# An antibody Fv against a head-tail adaptor protein, one mutation at a time

Our starting design was an antibody Fv, modelled with loops from both chains resting on a patch of loops and strands of the head-tail adaptor protein from Phreatobacter. All the structures and binding effects here came from computation, not measurement.

The target: MNPGAFRHRLVIEAPVETADGAGGVTRSFETVATVWGLIEPLGGTEIRTEDRLVQRLTHRITLRAFSGLTAAHRFRRGARIFEIRAIRDDVPAIRFLTCQCEEIAP

The starting design: VH: EVQLVQSGAEVKKPGSSVKVSCKASGGTFKNYIISWVRQAPGQGLEWMGAINLSLDKSNYAQKFQGRVTITADESTSTAYMELSSLRSEDTAVYYCARESVTSFDFEYWGQGTLVTVSS VL: NFMLTQPHSVSESPGKTVTISCTRSSGNIEDLFVQWYQQRPGSAPTTVIYEDDERPSGVPDRFSGSIDSSSNSASLTISGLKTEDEADYYCQSHDLSTLEEIFGGGTKLTVL

Folding the sequences together gives this model.
């Protein structure tokens, strides 16, 4: 299987804040849509976060043009979370969006 | 229900141009992609190009680059395909089709417009 | 652009099974999804399979799609053939390098 194939099932999630009844909020994510995407690994670096070392993986993710997608959204595939860092408007086709994404992996 | 209604049949001379319209109804025109696909008599389907309605940007098959122009008028919910420098081999039925927002198929098709190019 | 090659015609008796092939000339059939369209005479095409093997609402489950990476091809299989299945069938995919939609040459299905 070609790992760059346009066959990854990705969940687009939006942040939701819900009042906790104590004057604060609980932040979670809700599903907006499920789409097919192309995931291209671009590389990774080891970083320190919360006193441990993890991998910061950079991906280019391409999907069908999706109205209203912003950097506040994220992609999820199973347990994997892809944070959107930029949405590129230089996609050569009128049909696709390309996003620069980061994933933190143990 | 989405419907795509195309303009009527045309007879054209070689060297002239034709402009076929495709009016969308029963849904929101904006934020979709309209493709144009032709079919010569007894022949297969051939993609010509498309327009992204929200971006007002068009993309054309290389075979038709320089001869085809695809535009849209949001106020009338109508897409247009203009083909110039017509030849006899451009005789075909011309379809508009809306690309699906959730899948990779042409979900809705117009009824087709026969363009006949003859001297 | 790559080409999608289909047999020109196929025929089979009612109640039997037919398979229509769609072979990609260069690159990999798995690069992007394959769609299948049915076109009856005088009518616009309609989708019978999308995303390789999914059926739109209203398409009978006797229509199925598949991919064979080893032969670089897609297939449309119609079981329990009915006379109403007599039509032209086209496969279609997207060429990521040219950004064009590619149709196969079409297959005329005759139900004898």

Let's walk around the interface, numbering each chain sequentially rather than by an antibody scheme. The heavy chain met target Arg64, Ile94 and Arg95, and its third loop also reached Phe6 and Trp36. The light chain lay against target Phe6, Arg7, Trp36 and the stretch from Pro92 to Phe96.

## 1. Light-chain F33L

Predicted binding deteriorated after light-chain F33L. The phenylalanine, in CDR-L1, had rested against target Arg7 and Trp36. The mutant could not be placed reliably, so we can only infer that a flat ring suited those flat side chains better than a branched leucine did.

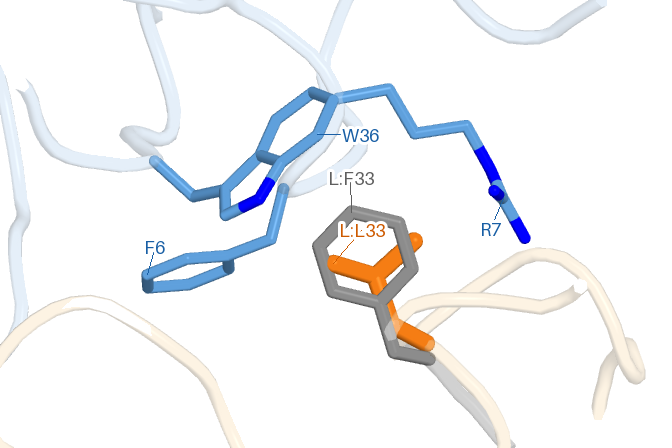
Light-chain F33L, with the old side chain in gray, the new one in orange, and target Phe6, Arg7 and Trp36 in blue. The close-ups each come from a single predicted structure, whose polar contacts are dashed; the text goes by what most predictions agree on, which may be fewer bonds.

## 2. Heavy-chain N52W

Under heavy-chain N52W, modelled binding was impaired. This CDR-H2 asparagine had nestled against target Ile94 and hydrogen-bonded to its backbone. Tryptophan left the binding geometry uncertain; plausibly it was too bulky to fit and keep that bond.

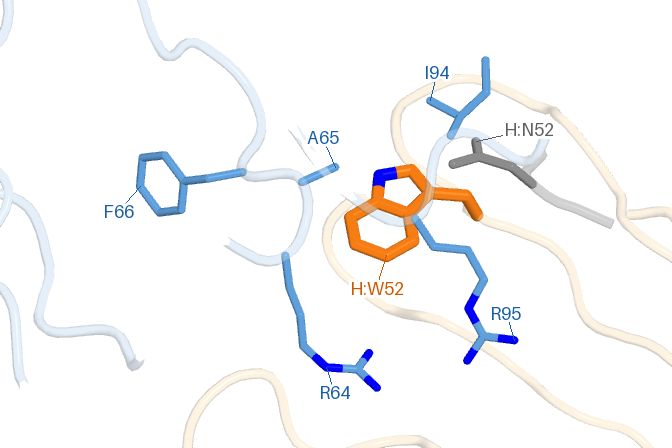
Heavy-chain N52W beside target Arg64, Ala65, Phe66, Ile94 and Arg95.

## 3. Heavy-chain S103I

Heavy-chain S103I seemed not to matter for predicted binding. The serine, in CDR-H3, had used its backbone to hydrogen-bond to target Arg64, whereas isoleucine only grazed that residue. Apparently the bond was dispensable, or its loss was offset. The starting design remained the running best.

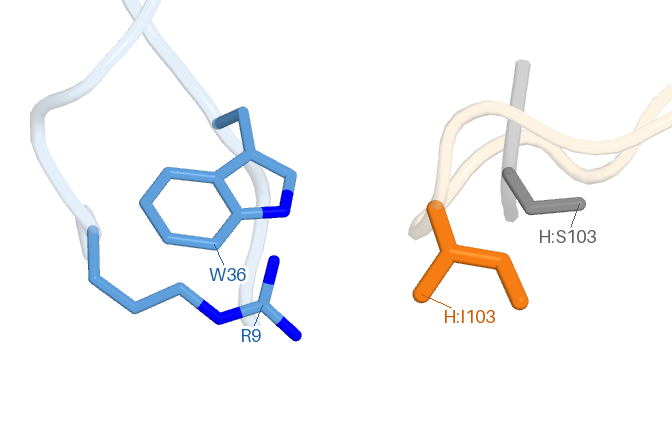
Heavy-chain S103I with target Arg9 and Trp36.

## 4. Light-chain L32E

Introducing light-chain L32E lowered the predicted affinity. In CDR-L1, leucine had made a hydrophobic contact with target Phe6. No trustworthy arrangement emerged for glutamate, but a carboxylate is costly to pull out of water, and a phenyl ring probably offered little in return.

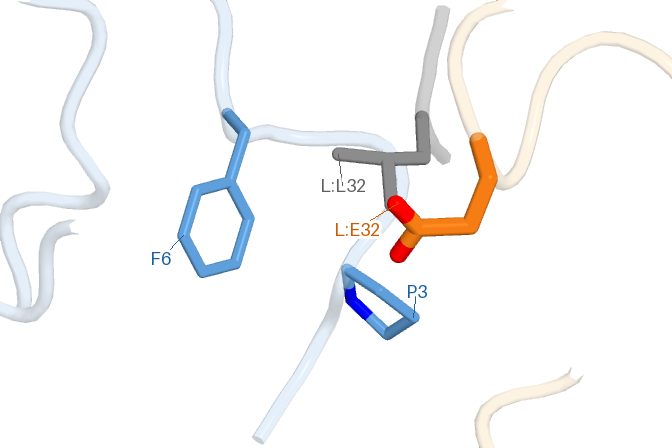
Light-chain L32E near target Pro3 and Phe6.

## 5. Heavy-chain I51N

Computed binding remained comparable after heavy-chain I51N. Isoleucine and asparagine alike only brushed target Ile94 from this CDR-H2 position, which may be why the change in polarity mattered so little. The mutation was not kept.

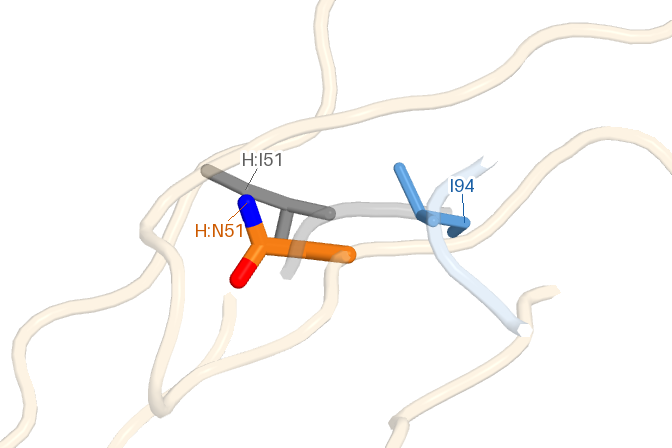
Heavy-chain I51N and target Ile94.

## 6. Heavy-chain N52Y

With heavy-chain N52Y, binding was predicted to suffer. The modelled complex was too uncertain to show what replaced asparagine's hydrogen bond to the backbone of target Ile94. Take this together with the tryptophan, and the likely lesson is that large aromatics fitted poorly where a compact amide had sat.

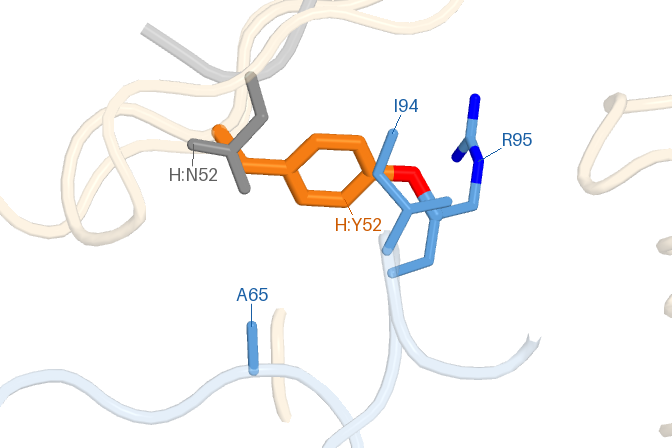
Heavy-chain N52Y alongside target Ala65, Ile94 and Arg95.

## 7. Light-chain E51D

Light-chain E51D seemed to help predicted binding. The CDR-L2 glutamate had both hydrogen-bonded to target Trp36 and pressed against it. Aspartate, one methylene shorter, kept only the bond. Across the interface, heavy-chain Asn31 gained a hydrogen bond and close contact with target Ser67. Perhaps the shorter acid let the Fv settle more comfortably. This mutant became the running best.

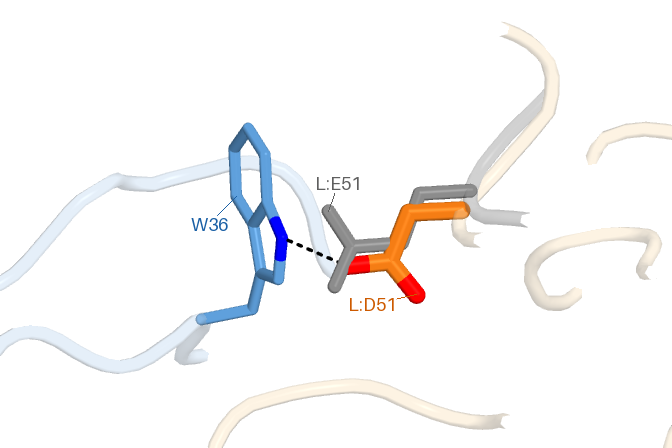
Light-chain E51D next to target Trp36.

## 8. Light-chain F33P

Putting light-chain F33P into that design reduced its expected affinity. The mutation removed the aromatic ring that had lain against target Arg7 and Trp36, and no dependable placement was found. Proline may also have distorted the loop, but the missing aromatic surface would account for both this result and the leucine's.

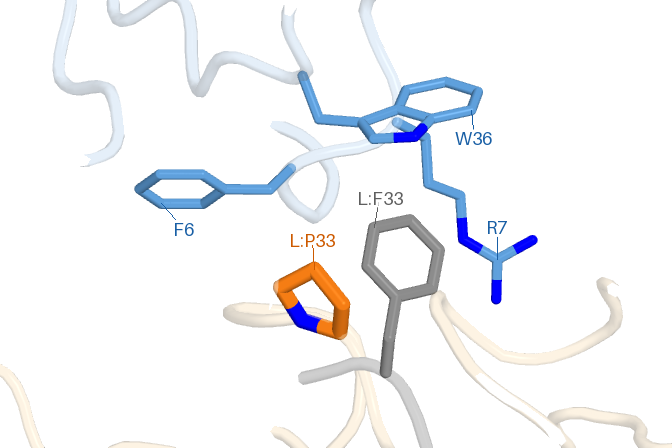
Light-chain F33P among target Phe6, Arg7 and Trp36.

## 9. Light-chain L99R

Modelled binding weakened after light-chain L99R. In the running best, this CDR-L3 leucine leaned on target Ala93. Where arginine would sit stayed unresolved, though a long, charged side chain was presumably a poor partner for that small nonpolar surface.

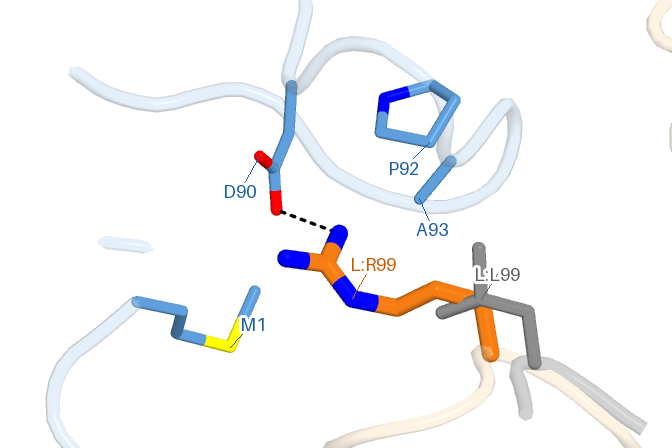
Light-chain L99R with target Met1, Asp90, Pro92 and Ala93.

## 10. Heavy-chain L55R

Under heavy-chain L55R, predicted binding was improved. The CDR-H2 leucine had scarcely reached target Asp89 and Ile94. Arginine lay against both and hydrogen-bonded to the target backbone at Asp89, Ala93 and Phe96. Heavy-chain Thr102 also came into contact with target Val35.

Why might arginine have suited this spot? Backbone carbonyls accept hydrogen bonds, and arginine carries a fan of donors on a long arm. The mutation joined light-chain E51D in the running best.

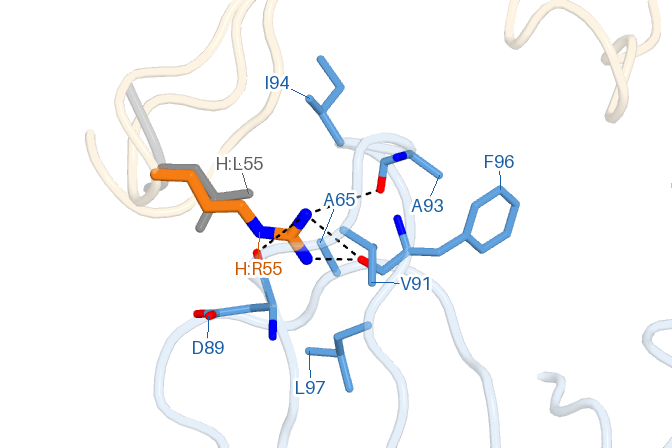
Heavy-chain L55R with target residues including Asp89, Ala93, Ile94 and Phe96.

## 11. Light-chain L99W

Light-chain L99W seemed to hurt computed binding. Leucine had by now been touching target Pro92 and Ala93. Tryptophan kept those contacts, added target Phe96, and hydrogen-bonded through its own backbone to target Arg95. Meanwhile, heavy-chain Arg55 traded its bond to the backbone of target Asp89 for a salt bridge with that residue.

Notice that added contacts did not mean a better design, and they do not explain this result. As with arginine at this position, the larger side chain may have fitted less well.

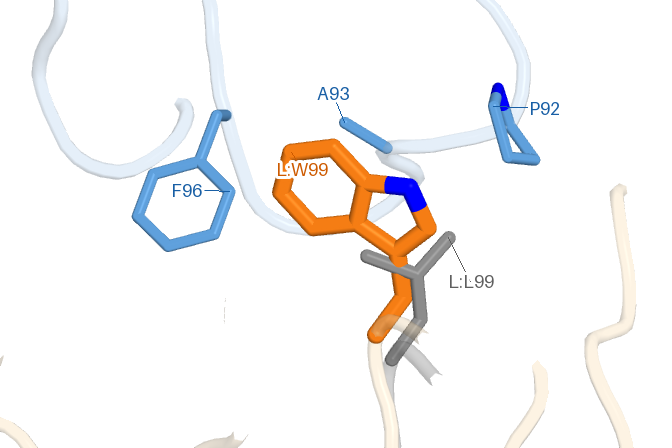
Light-chain L99W beside target Pro92, Ala93 and Phe96.

## 12. Heavy-chain V101R

Introducing heavy-chain V101R raised the predicted affinity. From CDR-H3, valine had only skimmed target Arg64, Ala65 and Phe66. Arginine lay against Phe66 and hydrogen-bonded to the backbone of target Ser67. Its reach probably helped, as might the general attraction between a cation and an aromatic ring. This mutation was carried forward too.

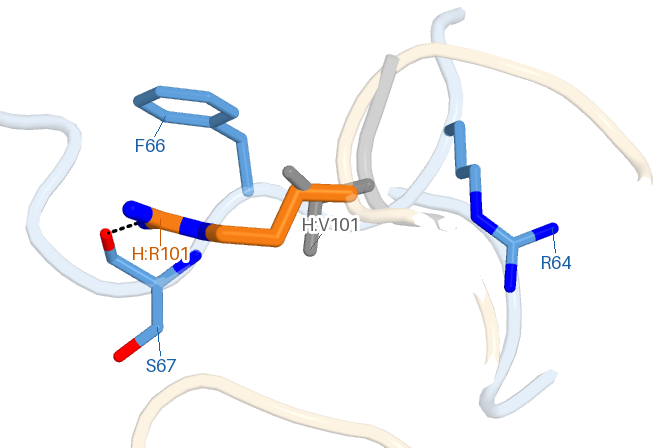
Heavy-chain V101R near target Arg64, Phe66 and Ser67.

## 13. Heavy-chain E99L

Predicted binding deteriorated sharply after heavy-chain E99L. This CDR-H3 glutamate had formed salt bridges with target Arg64 and Arg95. Leucine still touched both but could balance neither charge.

The changes spread, too. Heavy-chain Ser35 lost its hydrogen bond to target Arg95, and heavy-chain Arg101 let go of target Phe66 and Ser67, although light-chain His94 gained a contact with Arg95. The acid may therefore have organized the whole neighborhood.

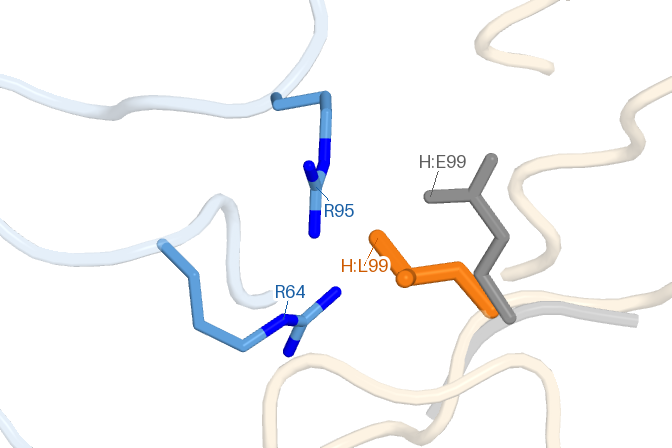
Heavy-chain E99L with target Arg64 and Arg95.

## 14. Heavy-chain R55L

Under heavy-chain R55L, modelled binding was impaired. Restoring leucine removed the hydrogen bonds to the target backbone at Asp89, Ala93 and Phe96, leaving only a glancing touch on target Ile94. That supported the idea that arginine contributed by holding this loop, and it stayed.

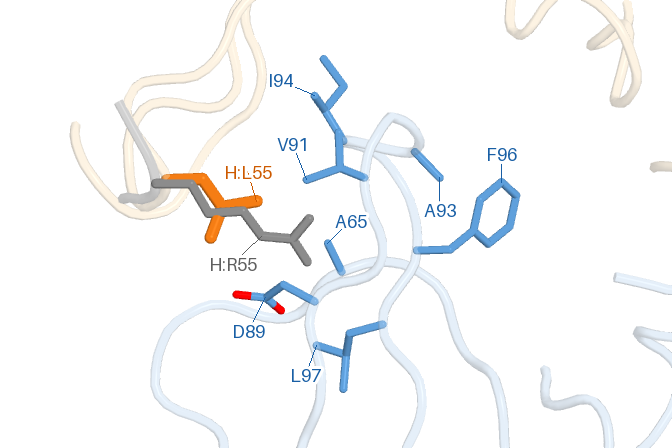
Heavy-chain R55L alongside target residues including Asp89, Ala93, Ile94 and Phe96.

## 15. Light-chain D51E

Light-chain D51E seemed to hurt predicted binding badly. Glutamate kept the hydrogen bond to target Trp36 and once more pressed against it, which hardly explains so large a drop. Crowding is one possibility. In both directions of this swap, the shorter acid came out ahead.

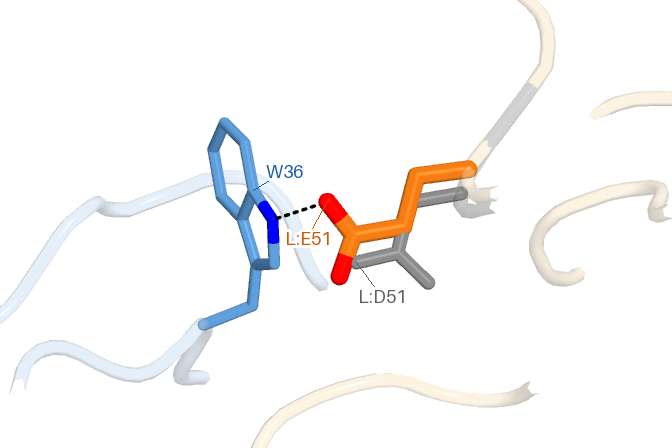
Light-chain D51E beside target Trp36.

## The overall best design

The best of the series carried light-chain E51D + heavy-chain L55R + heavy-chain V101R. It ranked far above the start in predicted binding, and its interface was modelled with confidence.

Its sequence: VH: EVQLVQSGAEVKKPGSSVKVSCKASGGTFKNYIISWVRQAPGQGLEWMGAINLSRDKSNYAQKFQGRVTITADESTSTAYMELSSLRSEDTAVYYCARESRTSFDFEYWGQGTLVTVSS VL: NFMLTQPHSVSESPGKTVTISCTRSSGNIEDLFVQWYQQRPGSAPTTVIYDDDERPSGVPDRFSGSIDSSSNSASLTISGLKTEDEADYYCQSHDLSTLEEIFGGGTKLTVL

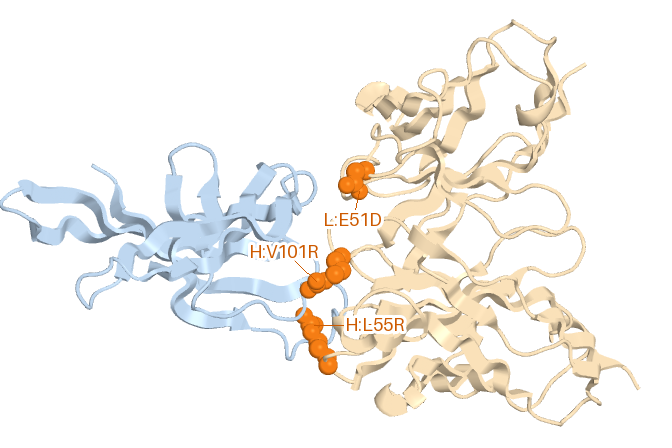
The whole final complex, with the target in pale blue, the binder in pale orange, and side chains that differ from the start as orange spheres.

## What this target wants

So what did the predictions favor? On the heavy chain, they favored an acid at position 99, paired with target Arg64 and Arg95. They preferred arginine at 55, reaching the target backbone at Asp89, Ala93 and Phe96, and at 101, meeting target Phe66 and Ser67. A compact asparagine suited 52, while the substitutions tried at 51 and 103 made little difference.

On the light chain, they favored the short aspartate at 51 beside target Trp36, phenylalanine at 33 against target Arg7 and Trp36, and leucines at 32 and 99 on nonpolar patches.

They argued against large aromatics at heavy-chain 52 and against leucine at heavy-chain 55 or 99. In the light chain, they discouraged an acid at 32, losing the aromatic ring at 33, a longer acid at 51, and extra bulk at 99, even when it brought more contacts.